Q: What is the target?

A: A CBS domain-containing protein from Actinomycetota, possibly just one domain of it. The binder is a 74-residue minibinder.

Q: The target sequence is: MARWGGWARASDGLPGDVQVRDVMTPAPETVTLDAPLTAVARLMAEKNIGDVIVVEPGTERVAGIVTDRDIAIRAVAEGRNPDTTTVEEIFSRDLVAAGPADSVRRVIDLMEDLKVRRLPVVEADRAVGIVSLGDLAVETNVGSAIAEISAAAPDR

The starting binder is: SNFASDEERREYEYLHSRFRGVLEADLAAGDSPEEIREFLRRLEASRNLDEALRVAVRYVAFLFDRAERKAAAQ

The two are predicted to dock like this:
């Protein structure tokens, strides 16, 4: 009983059957491969987010992700013209995502391992949501686990 | 502390140096001096890579808004 009253692991107090779809924010922001970087930067600034899911025009299949780091390093620091540079020229094809049926426990562990505060949710190559630390804190009563992840995560 | 790794520190220093040069060139062009001085202040105040990245993103968004204002003024 004393061990039960103490903190053991970040994920120990989590509901085992809560799925990502139950806590995610649906209808995530996306941009197409042909979007100009200025449009992406405006979206990031307006939504206060550091990454945006990239999709193929027409099919809307997920192609990857574009980040604030991509814009800053690959465009601004390298002297590219943001008006004529498109997402396709600088985005990252390597996307780490959760599935909507993944457990919240798995997502918290993944966020800790990757040191991120948000993960896209992808199903059958389509972006179906975003799961964030804020969503997890509100829906799952996992505040102590969120605090541990926030202390370890990089500033993004 | 400011950086999780030597790689993050090097990336910050690269971004900071290059981006300051971009802002100084924009300032010298004289188009939007008050806004560019504010971007310079924010860059110089940045303490880590994430803060500098946010300044860079907002600068690119500002470039779009500035271009739209010029097009609308014609």
């Amino acid at each position: 009983m004393a061990r039960w009253g103490g903190w053991a692991r970040a994920s120990d107090g989590l509901p085992g059957d809560v799925q990502v779809r139950d806590v995610m924010t649906p209808a995530p922001e996306t941009v197409t491969l042909d979007a100009p970087l200025t449009a992406v930067a405006r979206l990031m600034a307006e939504k206060n987010i550091g990454d945006v899911i990239v999709v193929e025009p027409g099919t809307e299949r997920v192609a990857g992700i574009v980040t604030d780091r991509d814009i800053a390093i690959r465009a601004v620091a390298e002297g590219r013209n943001p008006d004529t540079t498109t997402v396709e020229e600088i985005f990252s094809r390597d996307l780490v995502a959760a599935g909507p049926a993944d457990s919240v426990r798995r997502v918290i562990d993944l966020m800790e391992d990757l040191k991120v505060r948000r993960l896209p949710v992808v199903e059958a190559d389509r972006a179906v949501g975003i799961v964030s630390l804020g969503d997890l804190a509100v829906e799952t009563n996992v505040g102590s686990a969120i605090a541990e992840i926030s202390a370890a995560a990089p500033d993004r | 502390s400011n950086f999780a790794s030597d790689e993050e520190r090097r990336e910050y220093e690269y971004l900071h140096s290059r981006f300051r040069g971009v802002l100084e060139a924009d300032l010298a062009a004289g188009d939007s001096p008050e806004e560019i001085r504010e971007f310079l202040r924010r860059l110089e105040a940045s303490r880590n890579l994430d803060e500098a990245l946010r300044v860079a993103v907002r600068y690119v968004a500002f470039l779009f808004d500035r271009a739209e204002r010029k097009a609308a003024a014609q």

Where do they meet?

A: The binder's first and third helices lie against two helical stretches of the target, around Leu37 to Ala45 and Asp68 to Glu78, and the loop carrying Pro82. All structures and binding effects here are computed predictions, not laboratory measurements.

Q: The binder's Tyr14, in helix 1, rests against the target's Ile73 and Ala77. Y14D: keep or toss, binding-wise?

A: Toss; predicted binding worsens, and the binder has no reliable placement. A short, charged aspartate probably cannot cover that nonpolar patch as the ring does.

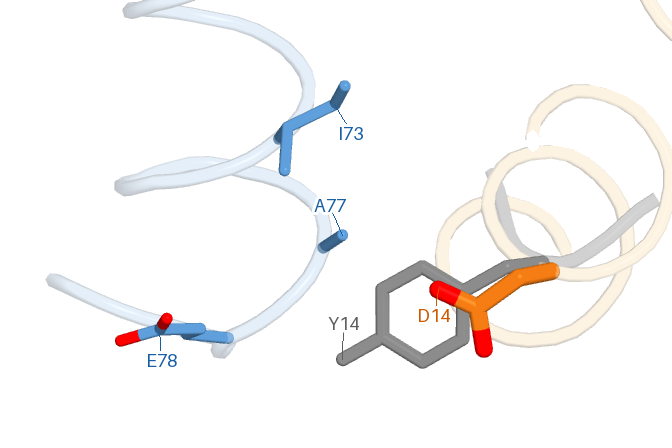
Y14D near the target's Ile73, Ala77 and Glu78, with the old side chain gray, the new one orange and target residues blue. Here and below, any dashes link polar atoms that lie close in one sampled model; the text goes by what most predictions agree on, which may be fewer bonds.

Q: Next door, Leu15 contacts the target's Ala72 and Ile73. Does the L15V variant show enhanced affinity?

A: No, predicted affinity is diminished, and the pose is uncertain. Valine is also hydrophobic, but may be too short to reach.

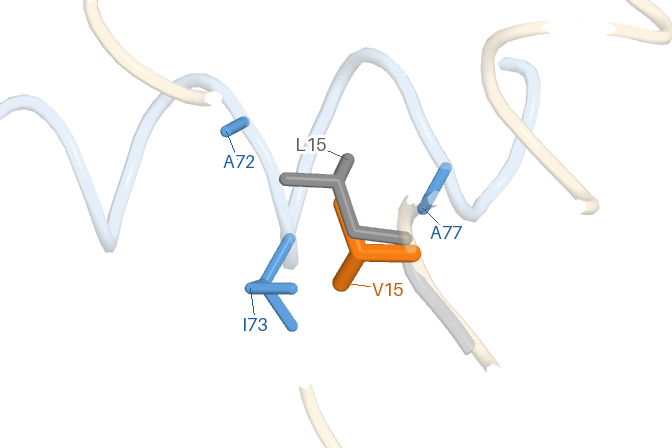
L15V laid onto the earlier pose, with the target's Ala72, Ile73 and Ala77.

Q: L15I/L49Q changes that leucine again, along with Leu49 in helix 3, which grazes the target's Arg69. Verdict?

A: Detrimental, by prediction, with no dependable pose. Isoleucine, like valine, branches close to the backbone and may fit poorly, but either edit could be responsible.

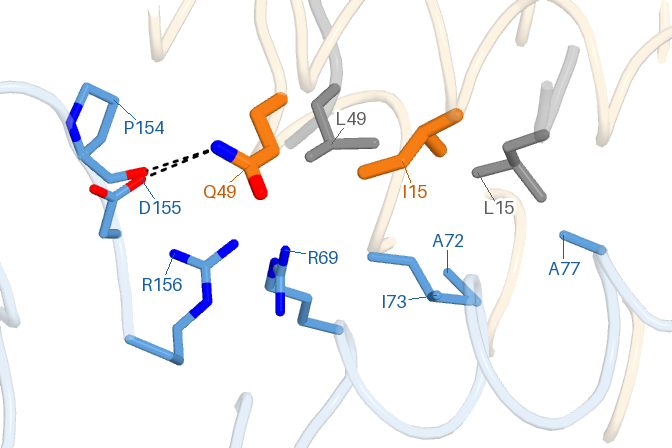
L15I/L49Q, with target residues including Arg69, Ala72 and Ile73.

Q: The binder's Asn48 sits in a loop, with no lasting target contact. Does N48K weaken the interaction?

A: Yes, it is predicted to, and the binder's placement becomes unclear. No lost contact explains this; added positive charge may be unwelcome here.

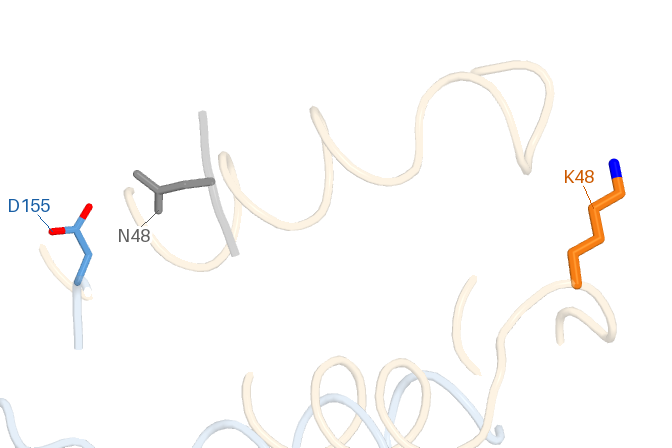
N48K laid onto the earlier pose, near the target's Asp155.

Q: Back to Leu49, at the edge of the target's Arg69. Does L49R lose affinity?

A: Yes, predicted affinity is lost, and no clear pose emerges. The two arginines plausibly repel each other.

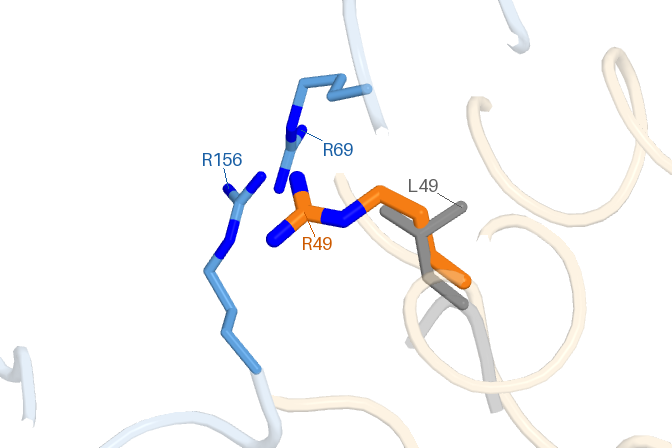
L49R laid onto the earlier pose, with the target's Arg69 and Arg156.

Q: Phe64, in helix 3, lies against the target's Thr38 and Arg42. F64Y: keep or toss?

A: Keep; predicted binding improves, making this the best design so far. Tyr64 retains both contacts and adds Ala39. It likely preserves the ring's fit while offering a hydroxyl to partly polar surroundings.

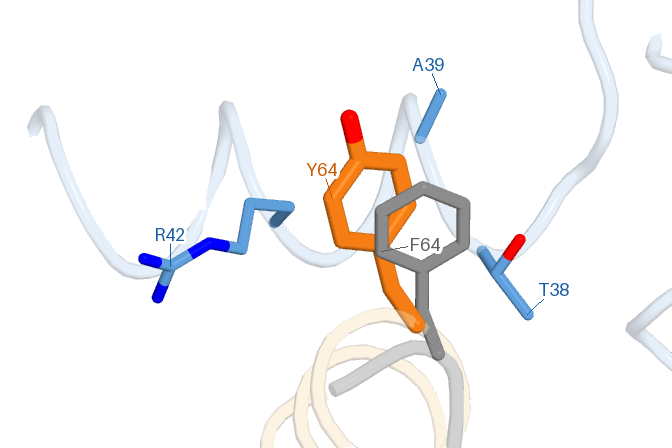
F64Y beside the target's Thr38, Ala39 and Arg42.

Q: With Tyr64 in place, Tyr14 touches the target's Ala77 and hydrogen-bonds to Glu78, while Leu63 meets Pro82. Does Y14D/L63T enhance affinity over the best design so far?

A: No, predicted affinity is greatly diminished, and the pose is unreliable. Aspartate may repel Glu78, and threonine offers Pro82 less nonpolar surface, though their shares cannot be separated.

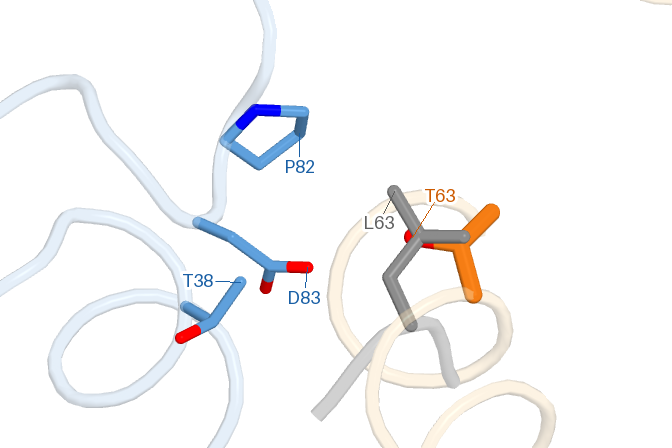
L63T near the target's Thr38, Pro82 and Asp83.

Q: Glu11, in helix 1, forms a salt bridge with the target's Arg69 and touches Ile73. Verdict on E11Q?

A: Strongly detrimental in the prediction, with no settled placement. Glutamine is about the same size but neutral, which suggests the charge is what matters.

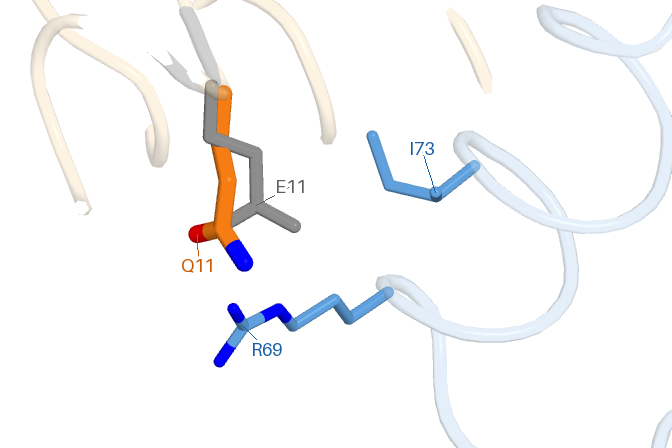
E11Q laid onto the earlier pose, with the target's Arg69 and Ile73.

Q: Leu63 leans on the target's Pro82. Does L63I alone weaken the interaction?

A: Yes, sharply, by prediction, and the pose is in doubt. Size and hydrophobicity hardly change, so shape is the likely cause. Isoleucine, like threonine, branches early, which also suits a helix less well.

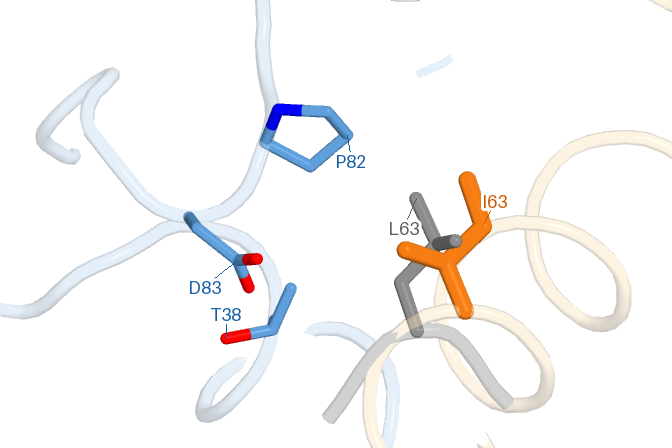
L63I near the target's Thr38, Pro82 and Asp83.

Q: Asn48 still has no regular partner on the target. Does N48D lose affinity?

A: No, predicted affinity is preserved. Asp48 makes no lasting contact either and is not carried forward. This loop position seems to tolerate aspartate better than lysine.

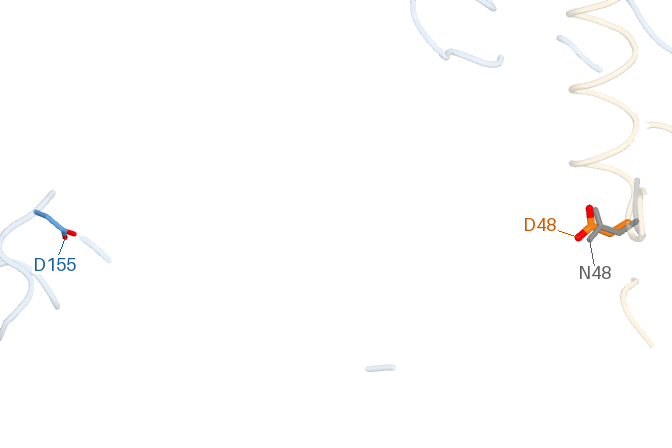
N48D near the target's Asp155.

Q: Val22, in helix 1, just brushes the target's Val76. V22E: keep or toss?

A: Toss; predicted binding worsens greatly, leaving no trustworthy pose. So light a contact hardly explains that. A charge may be costly beside nonpolar Val76, or may disturb the binder's own packing.

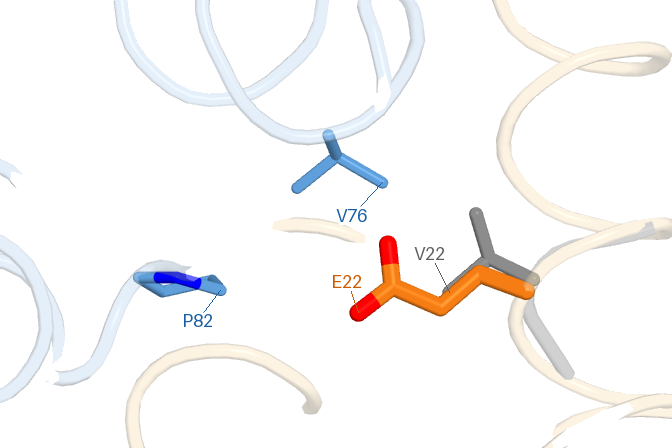
V22E laid onto the earlier pose, with the target's Val76 and Pro82.

Q: Returning to Glu11, paired with the target's Arg69: does E11K enhance affinity?

A: No, predicted affinity is much diminished, and the placement is unresolved. Lysine, like glutamine, removes the negative charge Arg69 appears to need, and may add repulsion.

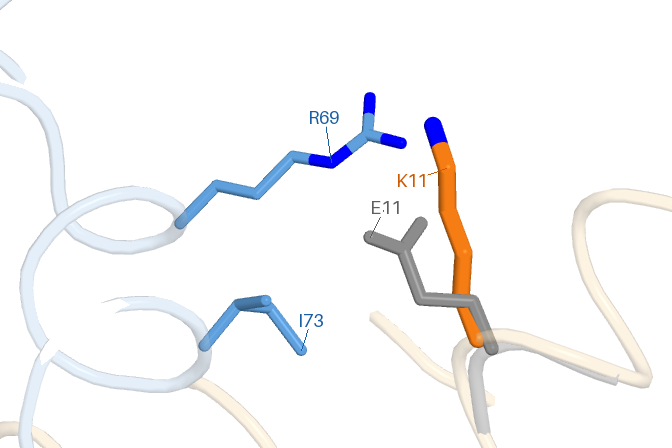
E11K laid onto the earlier pose, with the target's Arg69 and Ile73.

Q: Asp65, in helix 3, has a salt bridge to the target's Arg42. Verdict on D65Y?

A: Highly beneficial, as predicted, and it joins F64Y in the best design so far. Tyr65 lies against Arg42 and hydrogen-bonds to the target's Glu46. Covering the arginine with a ring and reaching a second partner apparently outweighs the salt bridge.

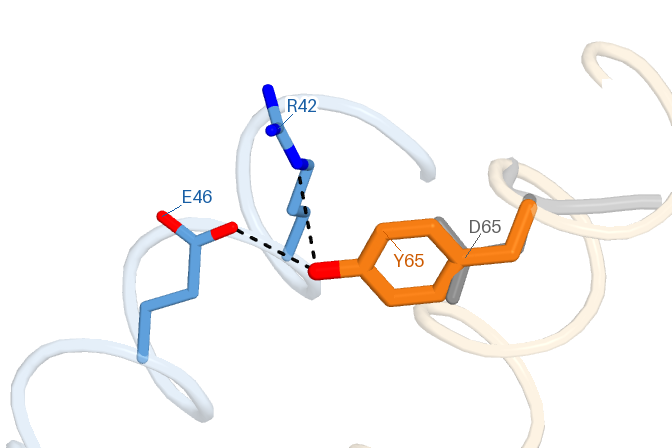
D65Y with the target's Arg42 and Glu46.

Q: Arg18, in helix 1, touches the target's Ala77 and hydrogen-bonds to its backbone. Tyr59, in helix 3, has no consistent contact. Does R18A/Y59W weaken the interaction?

A: No, the predicted interaction tightens, and both edits enter the best design so far. Ala18 loses the hydrogen bond but still touches Ala77, Trp59 reaches Val76 and Pro82, and Tyr64 picks up Ala39 again. The larger ring may fill a nonpolar gap, but neither edit appears alone, so the credit stays with the pair.

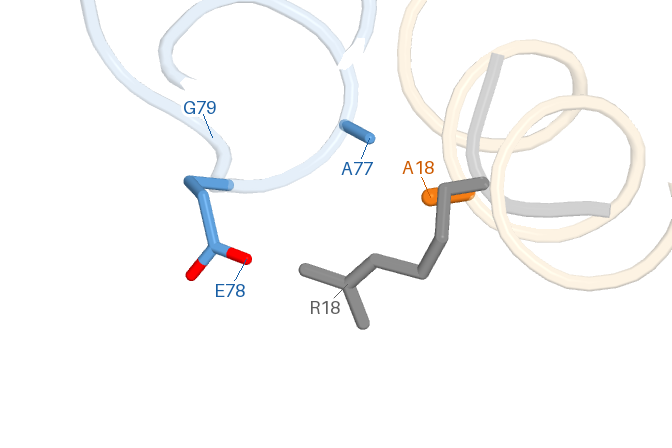
R18A beside the target's Ala77, Glu78 and Gly79.

Q: Phe19, in helix 1, contacts the target's Val76, and Asp50, in helix 3, skims Pro154. Does F19H/D50R lose affinity?

A: No, predicted affinity is about the same, and the pair is not adopted. His19 still meets Val76, and Arg50 forms a salt bridge with the target's Asp68. Both may be neutral, or a gain may offset a loss.

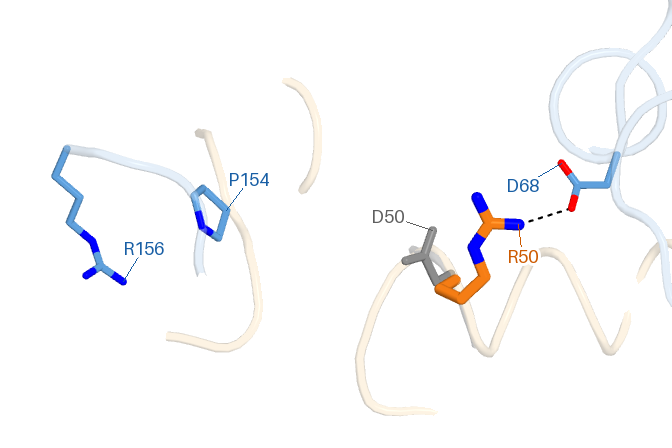
D50R with the target's Asp68, Pro154 and Arg156.

Q: F19D/L49H changes Phe19, on the target's Val76, and Leu49, at the fringe of Arg69. Keep or toss?

A: Toss; predicted binding is far worse. The binder shifts to a different pose, where Asp19 pairs with the target's Arg117 and His49 lightly contacts Lys115 and Arg117. Losing the ring over Val76 may undo the original fit, though His49 could contribute.

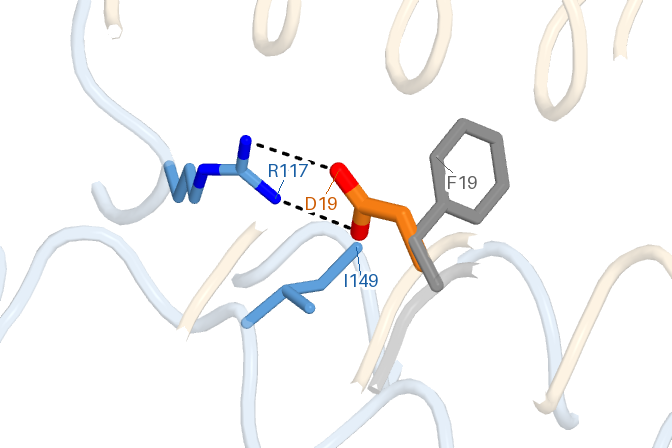
F19D with the old binder laid onto the new pose, near the target's Arg117 and Ile149.

Q: Which design is best overall?

A: The one carrying R18A/Y59W/F64Y/D65Y: SNFASDEERREYEYLHSAFRGVLEADLAAGDSPEEIREFLRRLEASRNLDEALRVAVRWVAFLYYRAERKAAAQ

Its predicted binding is far better than the start's, and its interface is modelled with confidence. Tyr64 now also hydrogen-bonds to the target's Arg42. Tyr65 is not among the steady contacts here, so the explanation for its benefit remains tentative.

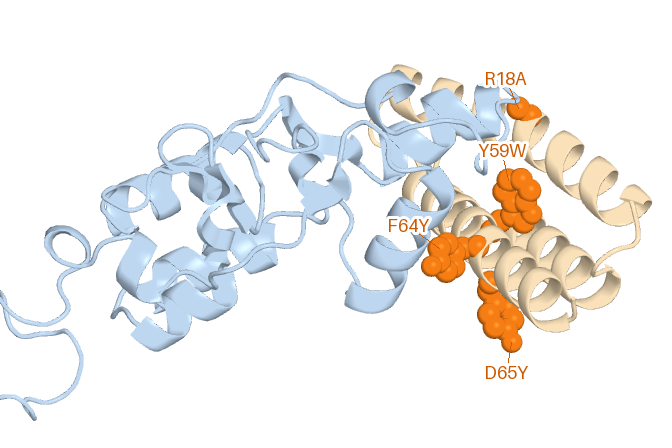
The final complex, target pale blue and binder pale orange, with side chains that differ from the start as orange spheres.

Q: What does this target want from a binder?

A: The predictions favor a negative charge at binder position 11, facing the target's Arg69, and a nonpolar core: Leu15 on Ala72 and Ile73, Leu63 on Pro82, and the unvaried Leu53, Ala56, Val57, Val60 and Ala61 along helix 3. Around these they favor rings: Tyr14 by Ala77 and Glu78, a ring at 19 on Val76, tyrosines at 64 and 65 near Arg42, and Trp59 over Val76 and Pro82, together with Ala18.

They disfavor early-branching replacements for Leu15 and Leu63, acidic residues at 14, 22 and probably 19, and positive charge at 11, 48 or 49. Salt bridges need judging one by one: the pairing with Arg69 looks essential, while Asp65's with Arg42 is better traded for a tyrosine.